Designing a minibinder against a ferritin/DPS domain-containing protein

How can a small helical protein grip a surface where hydrophobic side chains lie among many charged ones? This site on a ferritin/DPS domain-containing protein combines an acid-rich loop with neighboring helices, and any charge buried there needs a partner to make up for the water it loses. All structures and outcomes described here come from model predictions, not from experiments.

Target sequence: MIPTKPKSSSKSSTDTLQSLTGNLTLLYIKAKNYHWNTTGPNFYGDHHTFDGIQDGALDWIDTVGERIRALQQGICACAAAYLEDAWFPEGDFELDAEGMKADMVKTLDCISAHIMDMIKSGEFDEVTSNILQDLCAFIDKQNYFVRSSL

Starting binder, 92 residues: GLSEEEKKRLEEGYKYIEAALETLKRRGMKEEKLKPLKSFLEFAIEYILKKKPSEKYAKRRARSILLEFGVKKYLTKEELEKAVEEIVKAVR

Backbone model:
Amino acid sequence: MIPTKPKSSSKSSTDTLQSLTGNLTLLYIKAKNYHWNTTGPNFYGDHHTFDGIQDGALDWIDTVGERIRALQQGICACAAAYLEDAWFPEGDFELDAEGMKADMVKTLDCISAHIMDMIKSGEFDEVTSNILQDLCAFIDKQNYFVRSSL
Amino acid sequence: GLSEEEKKRLEEGYKYIEAALETLKRRGMKEEKLKPLKSFLEFAIEYILKKKPSEKYAKRRARSILLEFGVKKYLTKEELEKAVEEIVKAVR
């Protein structure tokens, strides 16, 4: 395993991508939580909406993680570190369907805002910025689906 | 729409959230953690007011959010439980 560079007093662009990878993993877990646990008169639609977020997040985790490797940096796939860097709390399986959807909207808003800040920072090469833009579009589209089902 | 009584309870809940955040900020919690913590705590009390879940659930949810943002680094167990109690009681 190639060790990562020592952390400096400021975050590097790779550390920021690492944090994004972790938060996409946490999104995947939350979406799976709600996919499994949602109930009620809109079950079929809600179940599939959470499934779409879950599946898309899984693909994007791989895309961002492999981009870090393409930049010749190490990547930590470390659950404890992901939780330490979390931008939002874990899912609550005791929420009703309306609560799960409202929580997901707030979660996706949070992720979208972080990605937009990353894009606006100018810290990333054009290829990484393009990946971030496509990811942000995915997040916003999922949020539109969830918001529209409230 | 919320009734005037419900709006008053939410405002009280927000005050207790702000008090907890102010303590955490003084003790070194960074704004990048404080901002989302505030947002998700506000969501939690709005949900509690609207859905009127059990007191046990309401306390568990507020506590879980706080713990997941790492407040144990800054608060004693007693301080955490007091914050949870104040926040939940305001909206119940």

The binder starts with helices 2 and 3 facing the target. Every replacement is made in the binder, and each step is compared with the best design so far.

1. What does P36M + S39N + R61L do? Predicted affinity increases, and all three are carried forward. On helix 2, P36 only grazed target W87, whereas M36 packs against target W87, C110 and H114. N39 gives up a hydrogen bond to target K106, and L61 on helix 3 gives up a salt bridge to target D92. Methionine's longer nonpolar reach, perhaps with the removal of a proline from the helix, may outweigh those losses, but no replacement is tested alone.

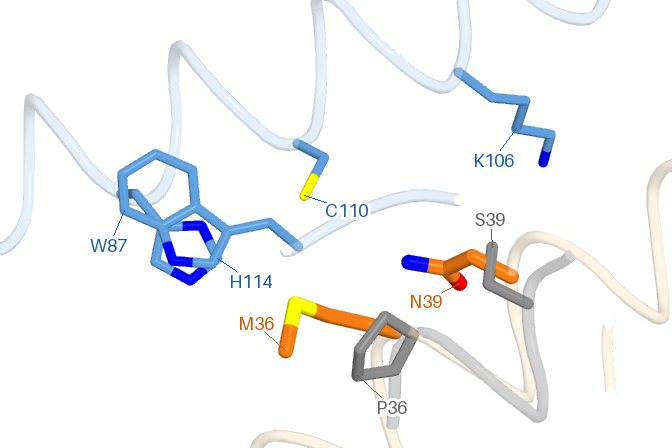
P36M and S39N are shown with target W87, K106, C110 and H114, with old side chains in gray, new ones in orange and target residues in blue. Each close-up shows one of several predicted models, with close polar atoms joined by dashes; the text counts only contacts that most of the models share.

2. How does E68D, on helix 3, fare? It is favored by the calculation and is kept. Like glutamate, aspartate packs against target P89 and E90 and hydrogen-bonds to the E90 backbone, so its own contacts do not explain the gain. Elsewhere, binder F43 picks up target G99, binder F69 picks up target F88, and binder K73 forms a salt bridge with target E84. The shorter side chain may let the binder settle more closely.

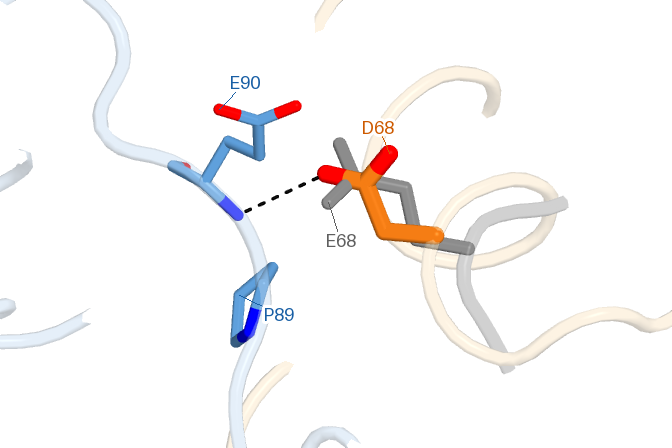
E68D is shown with target P89 and E90.

3. What follows from Y16K + E32Y + F69A? The result is a predicted gain, and this becomes the best design so far. On helix 2, Y32 trades a hydrogen bond to target H114 for packing against both H114 and W87, rings that suit an aromatic partner. A69 loses the phenylalanine's contacts with target W87, F88 and P89, but binder M36 now covers all three, leaving target C110 and H114. Position 16, on helix 1, has no lasting target contact either way. The repacking plausibly helps, though credit cannot be divided.

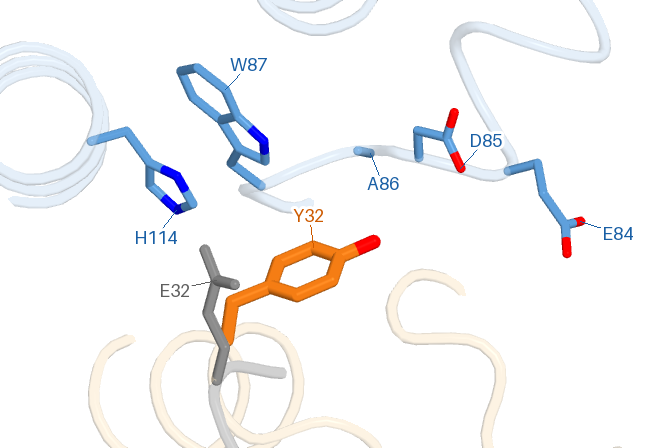
E32Y is shown with target E84, D85, A86, W87 and H114.

4. What is the effect of Y32L + Y47L + K51Q, all on helix 2? Predicted affinity decreases sharply, and the binder cannot be placed with confidence. Y32 had rested on target W87 and H114, Y47 had covered target L95, D96 and G99, and K51 had formed salt bridges with target D96 and E98. Removing two rings and a charge together probably leaves too little to hold the helix.

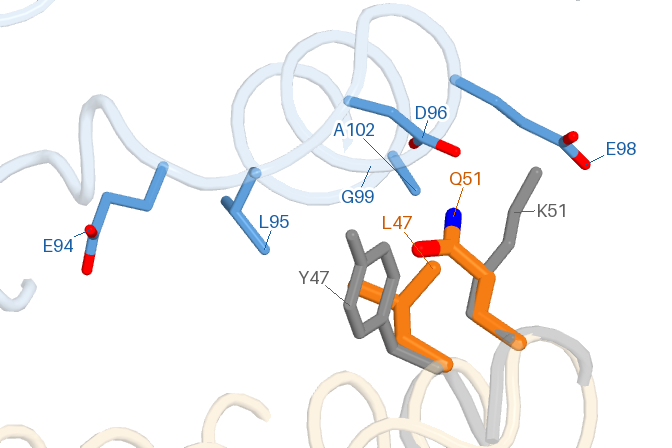
Y47L and K51Q are shown with target E94, L95, D96, E98, G99 and A102, with the variant laid onto the earlier design's pose.

5. How does Y47K fare alone? It causes a large predicted loss. Tyrosine packed against target L95, D96 and G99 and hydrogen-bonded to the D96 backbone. With lysine, the binder adopts a different pose, in which K47 bonds to the backbone of target A86. Despite the acids near its original place, a flexible positive side chain apparently cannot replace a broad ring with a hydroxyl.

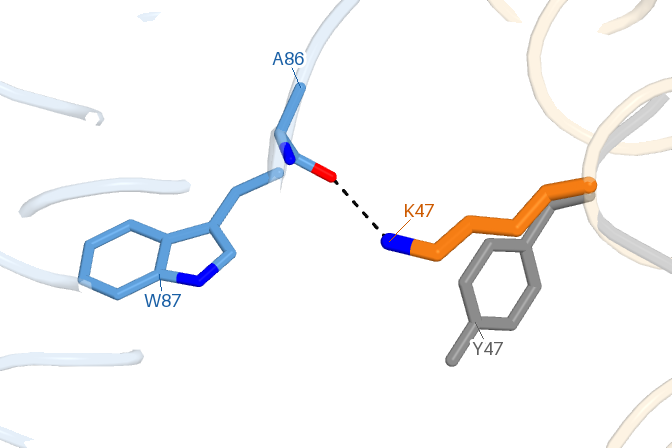
Y47K is shown with target A86 and W87, with the old binder laid onto the new pose.

6. What does F40Y, on helix 2, change? It is predicted to be deleterious. F40 packed against target F88, P89, K106 and T107. Tyrosine keeps most of that packing and adds hydrogen bonds to target D103 and T107, but binder F43 loses target G99 and binder I65 loses target P89. Accommodating the hydroxyl may displace neighboring residues, costing more than the new bonds return.

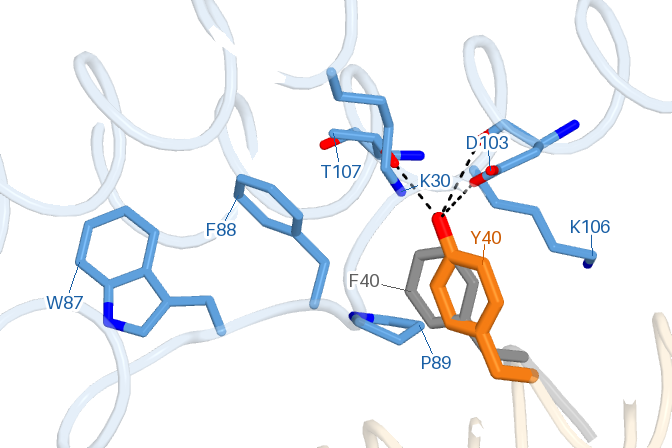
F40Y is shown with target K30, W87, F88, P89, D103, K106 and T107.

7. Where does Y32E + F43V + L61F lead? The calculation disfavors it. E32 only brushes target W87 and H114. On helix 2, F43 spanned target L95, G99, A102, D103 and K106, while valine reaches just A102 and K106. F61 adds packing against target L95, but this seems insufficient to offset the loss of two rings.

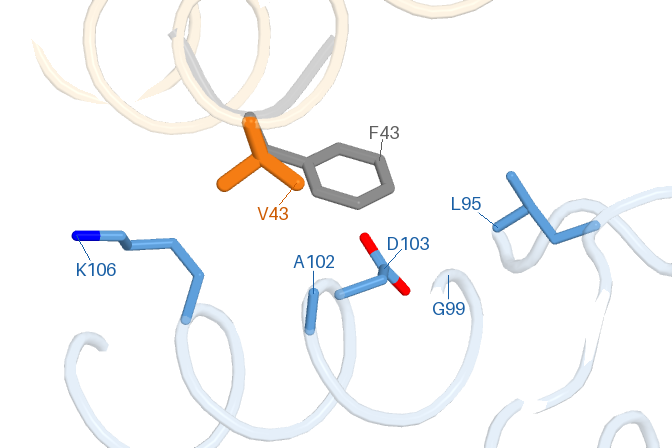
F43V is shown with target L95, G99, A102, D103 and K106.

8. What comes of Y47L + Y57L + L61V? The set is computed to be strongly unfavorable. L47 loses the backbone hydrogen bond to target D96 and barely reaches target L95. On helix 3, L57 loses tyrosine's hydrogen bond to target D92 and its packing on D92 and E94, while V61 withdraws from D92. Binder F43 also loses contacts. Smaller side chains probably leave this end of the interface underfilled, and step 5 makes position 47 a likely contributor.

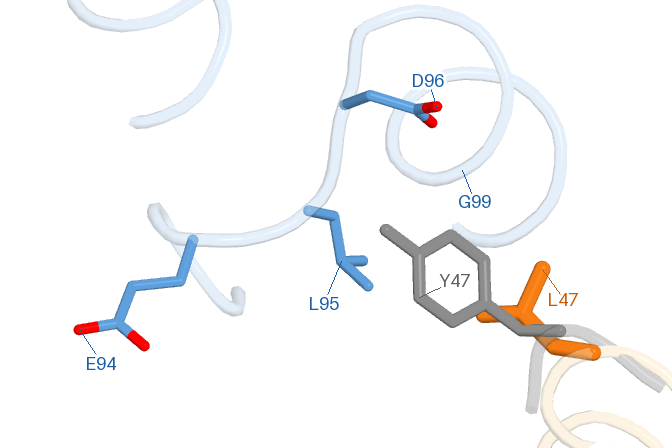
Y47L is shown with target E94, L95, D96 and G99.

9. How is R60W + D68N + K73F judged? Predicted affinity falls steeply. R60 on helix 3 formed salt bridges with target D92 and E94, and K73 in a binder loop formed one with target E84; the aromatic replacements make no firm contact. N68 retains the backbone bond to target E90 and packing on P89, but no longer packs on E90. Losing positive partners for these acids is a plausible cause, though it is not isolated.

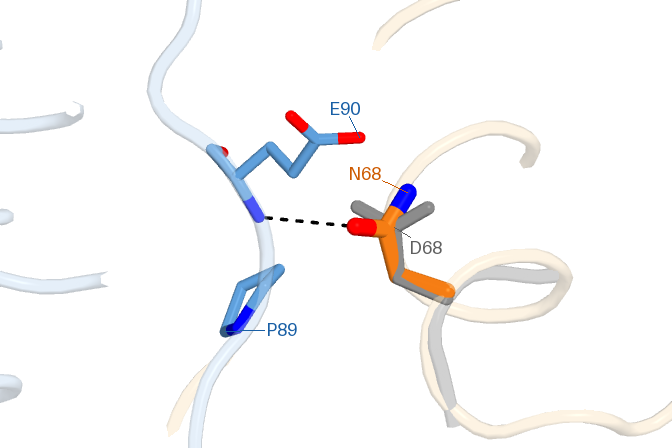
D68N is shown with target P89 and E90.

10. What happens with K33E + K50N + Y57K? A large predicted loss follows. On helix 2, K33 donated hydrogen bonds to the backbone of target E84 and A86, which glutamate cannot do. N50 loses a salt bridge to target E98, and K57 only skims target E94. Binder Y32 also slips off target W87. The two original lysines may matter because they complement backbone oxygens and an acid.

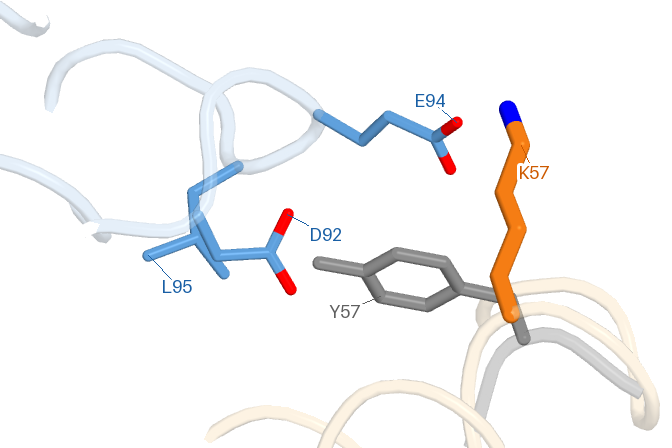
Y57K is shown with target D92, E94 and L95.

11. What does N39K + Y57L + R60K bring? It is predicted to be roughly neutral, and the best design so far stays. K39 gains packing against target K106 and C110, L57 loses the tyrosine's contacts with target D92, and K60 keeps the salt bridge to target E94 but not D92. Binder L61 gains target L95. Gains may balance losses, or Y57 may contribute little; either way, Y57L need not be what drove step 8.

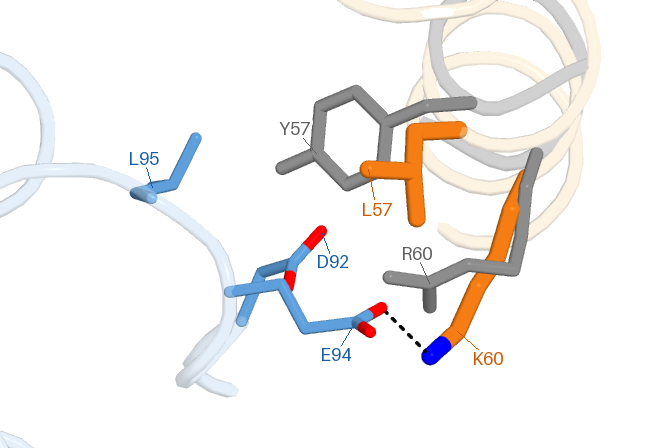
Y57L and R60K are shown with target D92, E94 and L95.

12. How does N39E + F43T + K51H compare? Predicted affinity decreases. E39 gains a salt bridge to target K106, but T43 packs only on K106, and H51 trades salt bridges with target D96 and E98 for a hydrogen bond to D96. As in step 7, a small residue at 43 uncovers the target helix, which may be part of the cost.

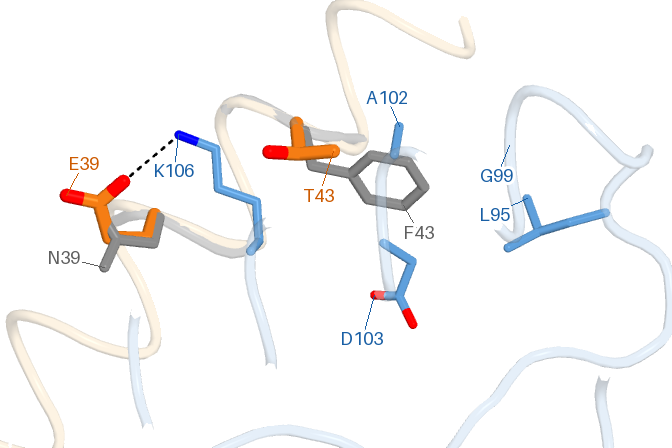
F43T and N39E are shown with target L95, G99, A102, D103 and K106.

13. What is the result of Y32K + M36V + F40Y? The calculation strongly disfavors it and gives no reliable pose. The original three residues together covered target W87, F88 and P89. F40Y is already unfavorable alone, and removing a ring at 32 and shortening 36 probably weakens the same patch further.

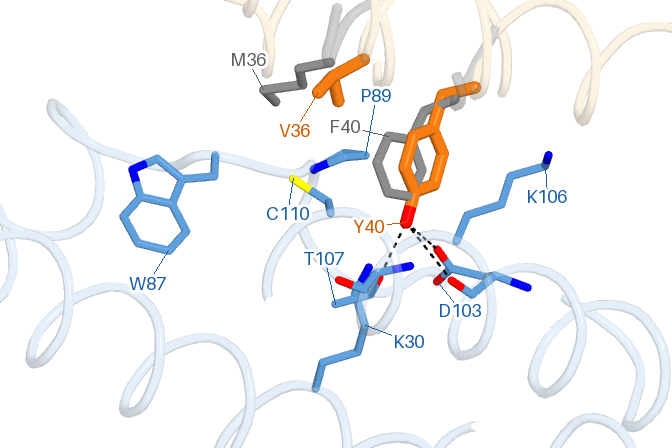
F40Y and M36V are shown with target K30, W87, P89, D103, K106, T107 and C110.

14. What about K30S + K56E + D68S? The combination is computed to be unfavorable. Binder positions 30, in a loop, and 56, on helix 3, have no persistent target contact before or after. S68 still packs on target P89 but loses both packing and the backbone bond at E90. That is the visible cost, although making the binder more negative near an acidic surface could also contribute.

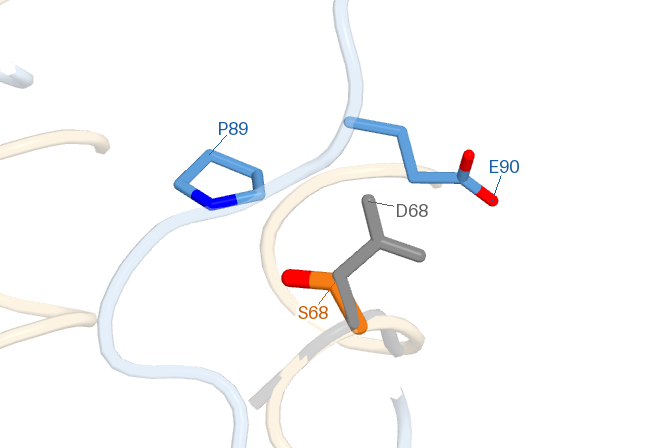
D68S is shown with target P89 and E90.

15. How does L10E + M36L + F40Y turn out? It is predicted to be highly deleterious, and the binder's placement becomes uncertain. L10 on helix 1 had no steady contact with the target, though a charge there could disturb the binder's fold. Branched leucine may fit target W87, F88 and P89 less well than flexible methionine, but with F40Y also present, its share is unknown.

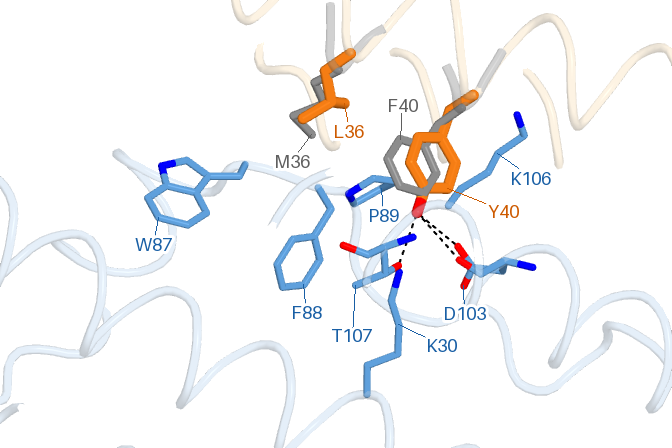
F40Y and M36L are shown with target K30, W87, F88, P89, D103, K106 and T107.

16. What does Y32V + Y47L + I65R produce? Predicted affinity drops greatly, and no trustworthy pose emerges. Both tyrosine rings are gone, and I65 on helix 3, which packed against target P89, becomes long and charged. The result fits the earlier losses involving positions 32 and 47 without singling out a cause.

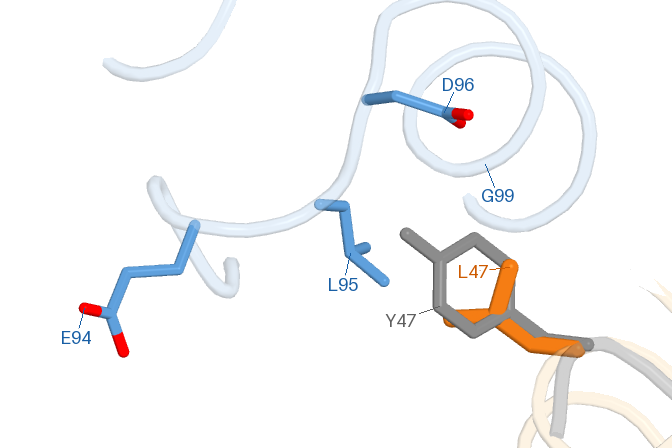
Y47L is shown with target E94, L95, D96 and G99, with the variant laid onto the earlier design's pose.

17. What is the effect of Y57F? Predicted affinity is essentially unchanged, and the replacement is not kept. Phenylalanine still packs on target E94 but loses the hydrogen bond and packing at D92, while binder L61 gains target L95. The hydroxyl therefore seems dispensable here.

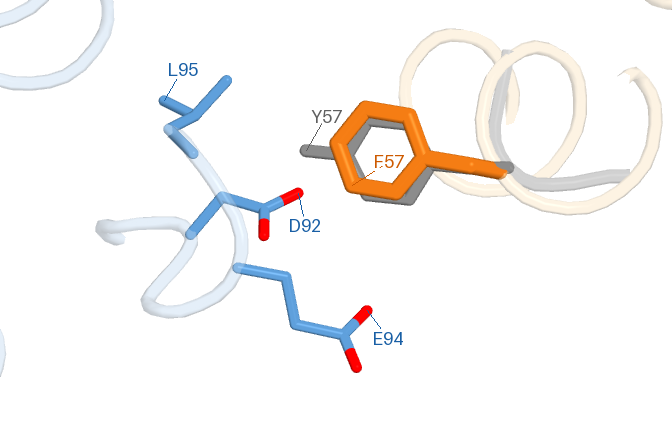
Y57F is shown with target D92, E94 and L95.

The best design overall is the one from step 3, carrying Y16K + E32Y + P36M + S39N + R61L + E68D + F69A. It is strongly favored over the start by the calculation, and its interface is predicted with confidence.

Final binder: GLSEEEKKRLEEGYKKIEAALETLKRRGMKEYKLKMLKNFLEFAIEYILKKKPSEKYAKRLARSILLDAGVKKYLTKEELEKAVEEIVKAVR

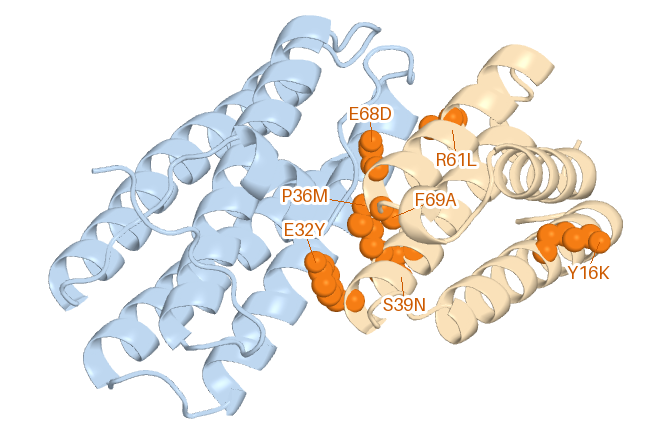
The whole final complex is shown with the target in pale blue, the binder in pale orange and the side chains that differ from the start as orange spheres.

What does this target want from a binder? The predictions favor large side chains along helix 2: tyrosine at 32 against target W87 and H114, methionine at 36 and phenylalanine at 40 over the target's W87 to P89 stretch, phenylalanine at 43 along the target helix, and tyrosine at 47 beside target L95 and D96. Around this core, they favor aspartate at binder 68 against target P89 and E90, lysine at 33 facing the target backbone, and positive residues at 50, 51, 60 and 73 facing target acids. Evidence for positions 32, 36, 43 and the positive residues comes only from combined replacements. Binder positions 39 and 57 appear more tolerant.

The predictions argue against adding a hydroxyl at 40, putting lysine at 47, shrinking the core side chains or stripping away positive partners for the target's acids. An added hydrogen bond or salt bridge is not enough for a predicted gain when packing is lost along with it.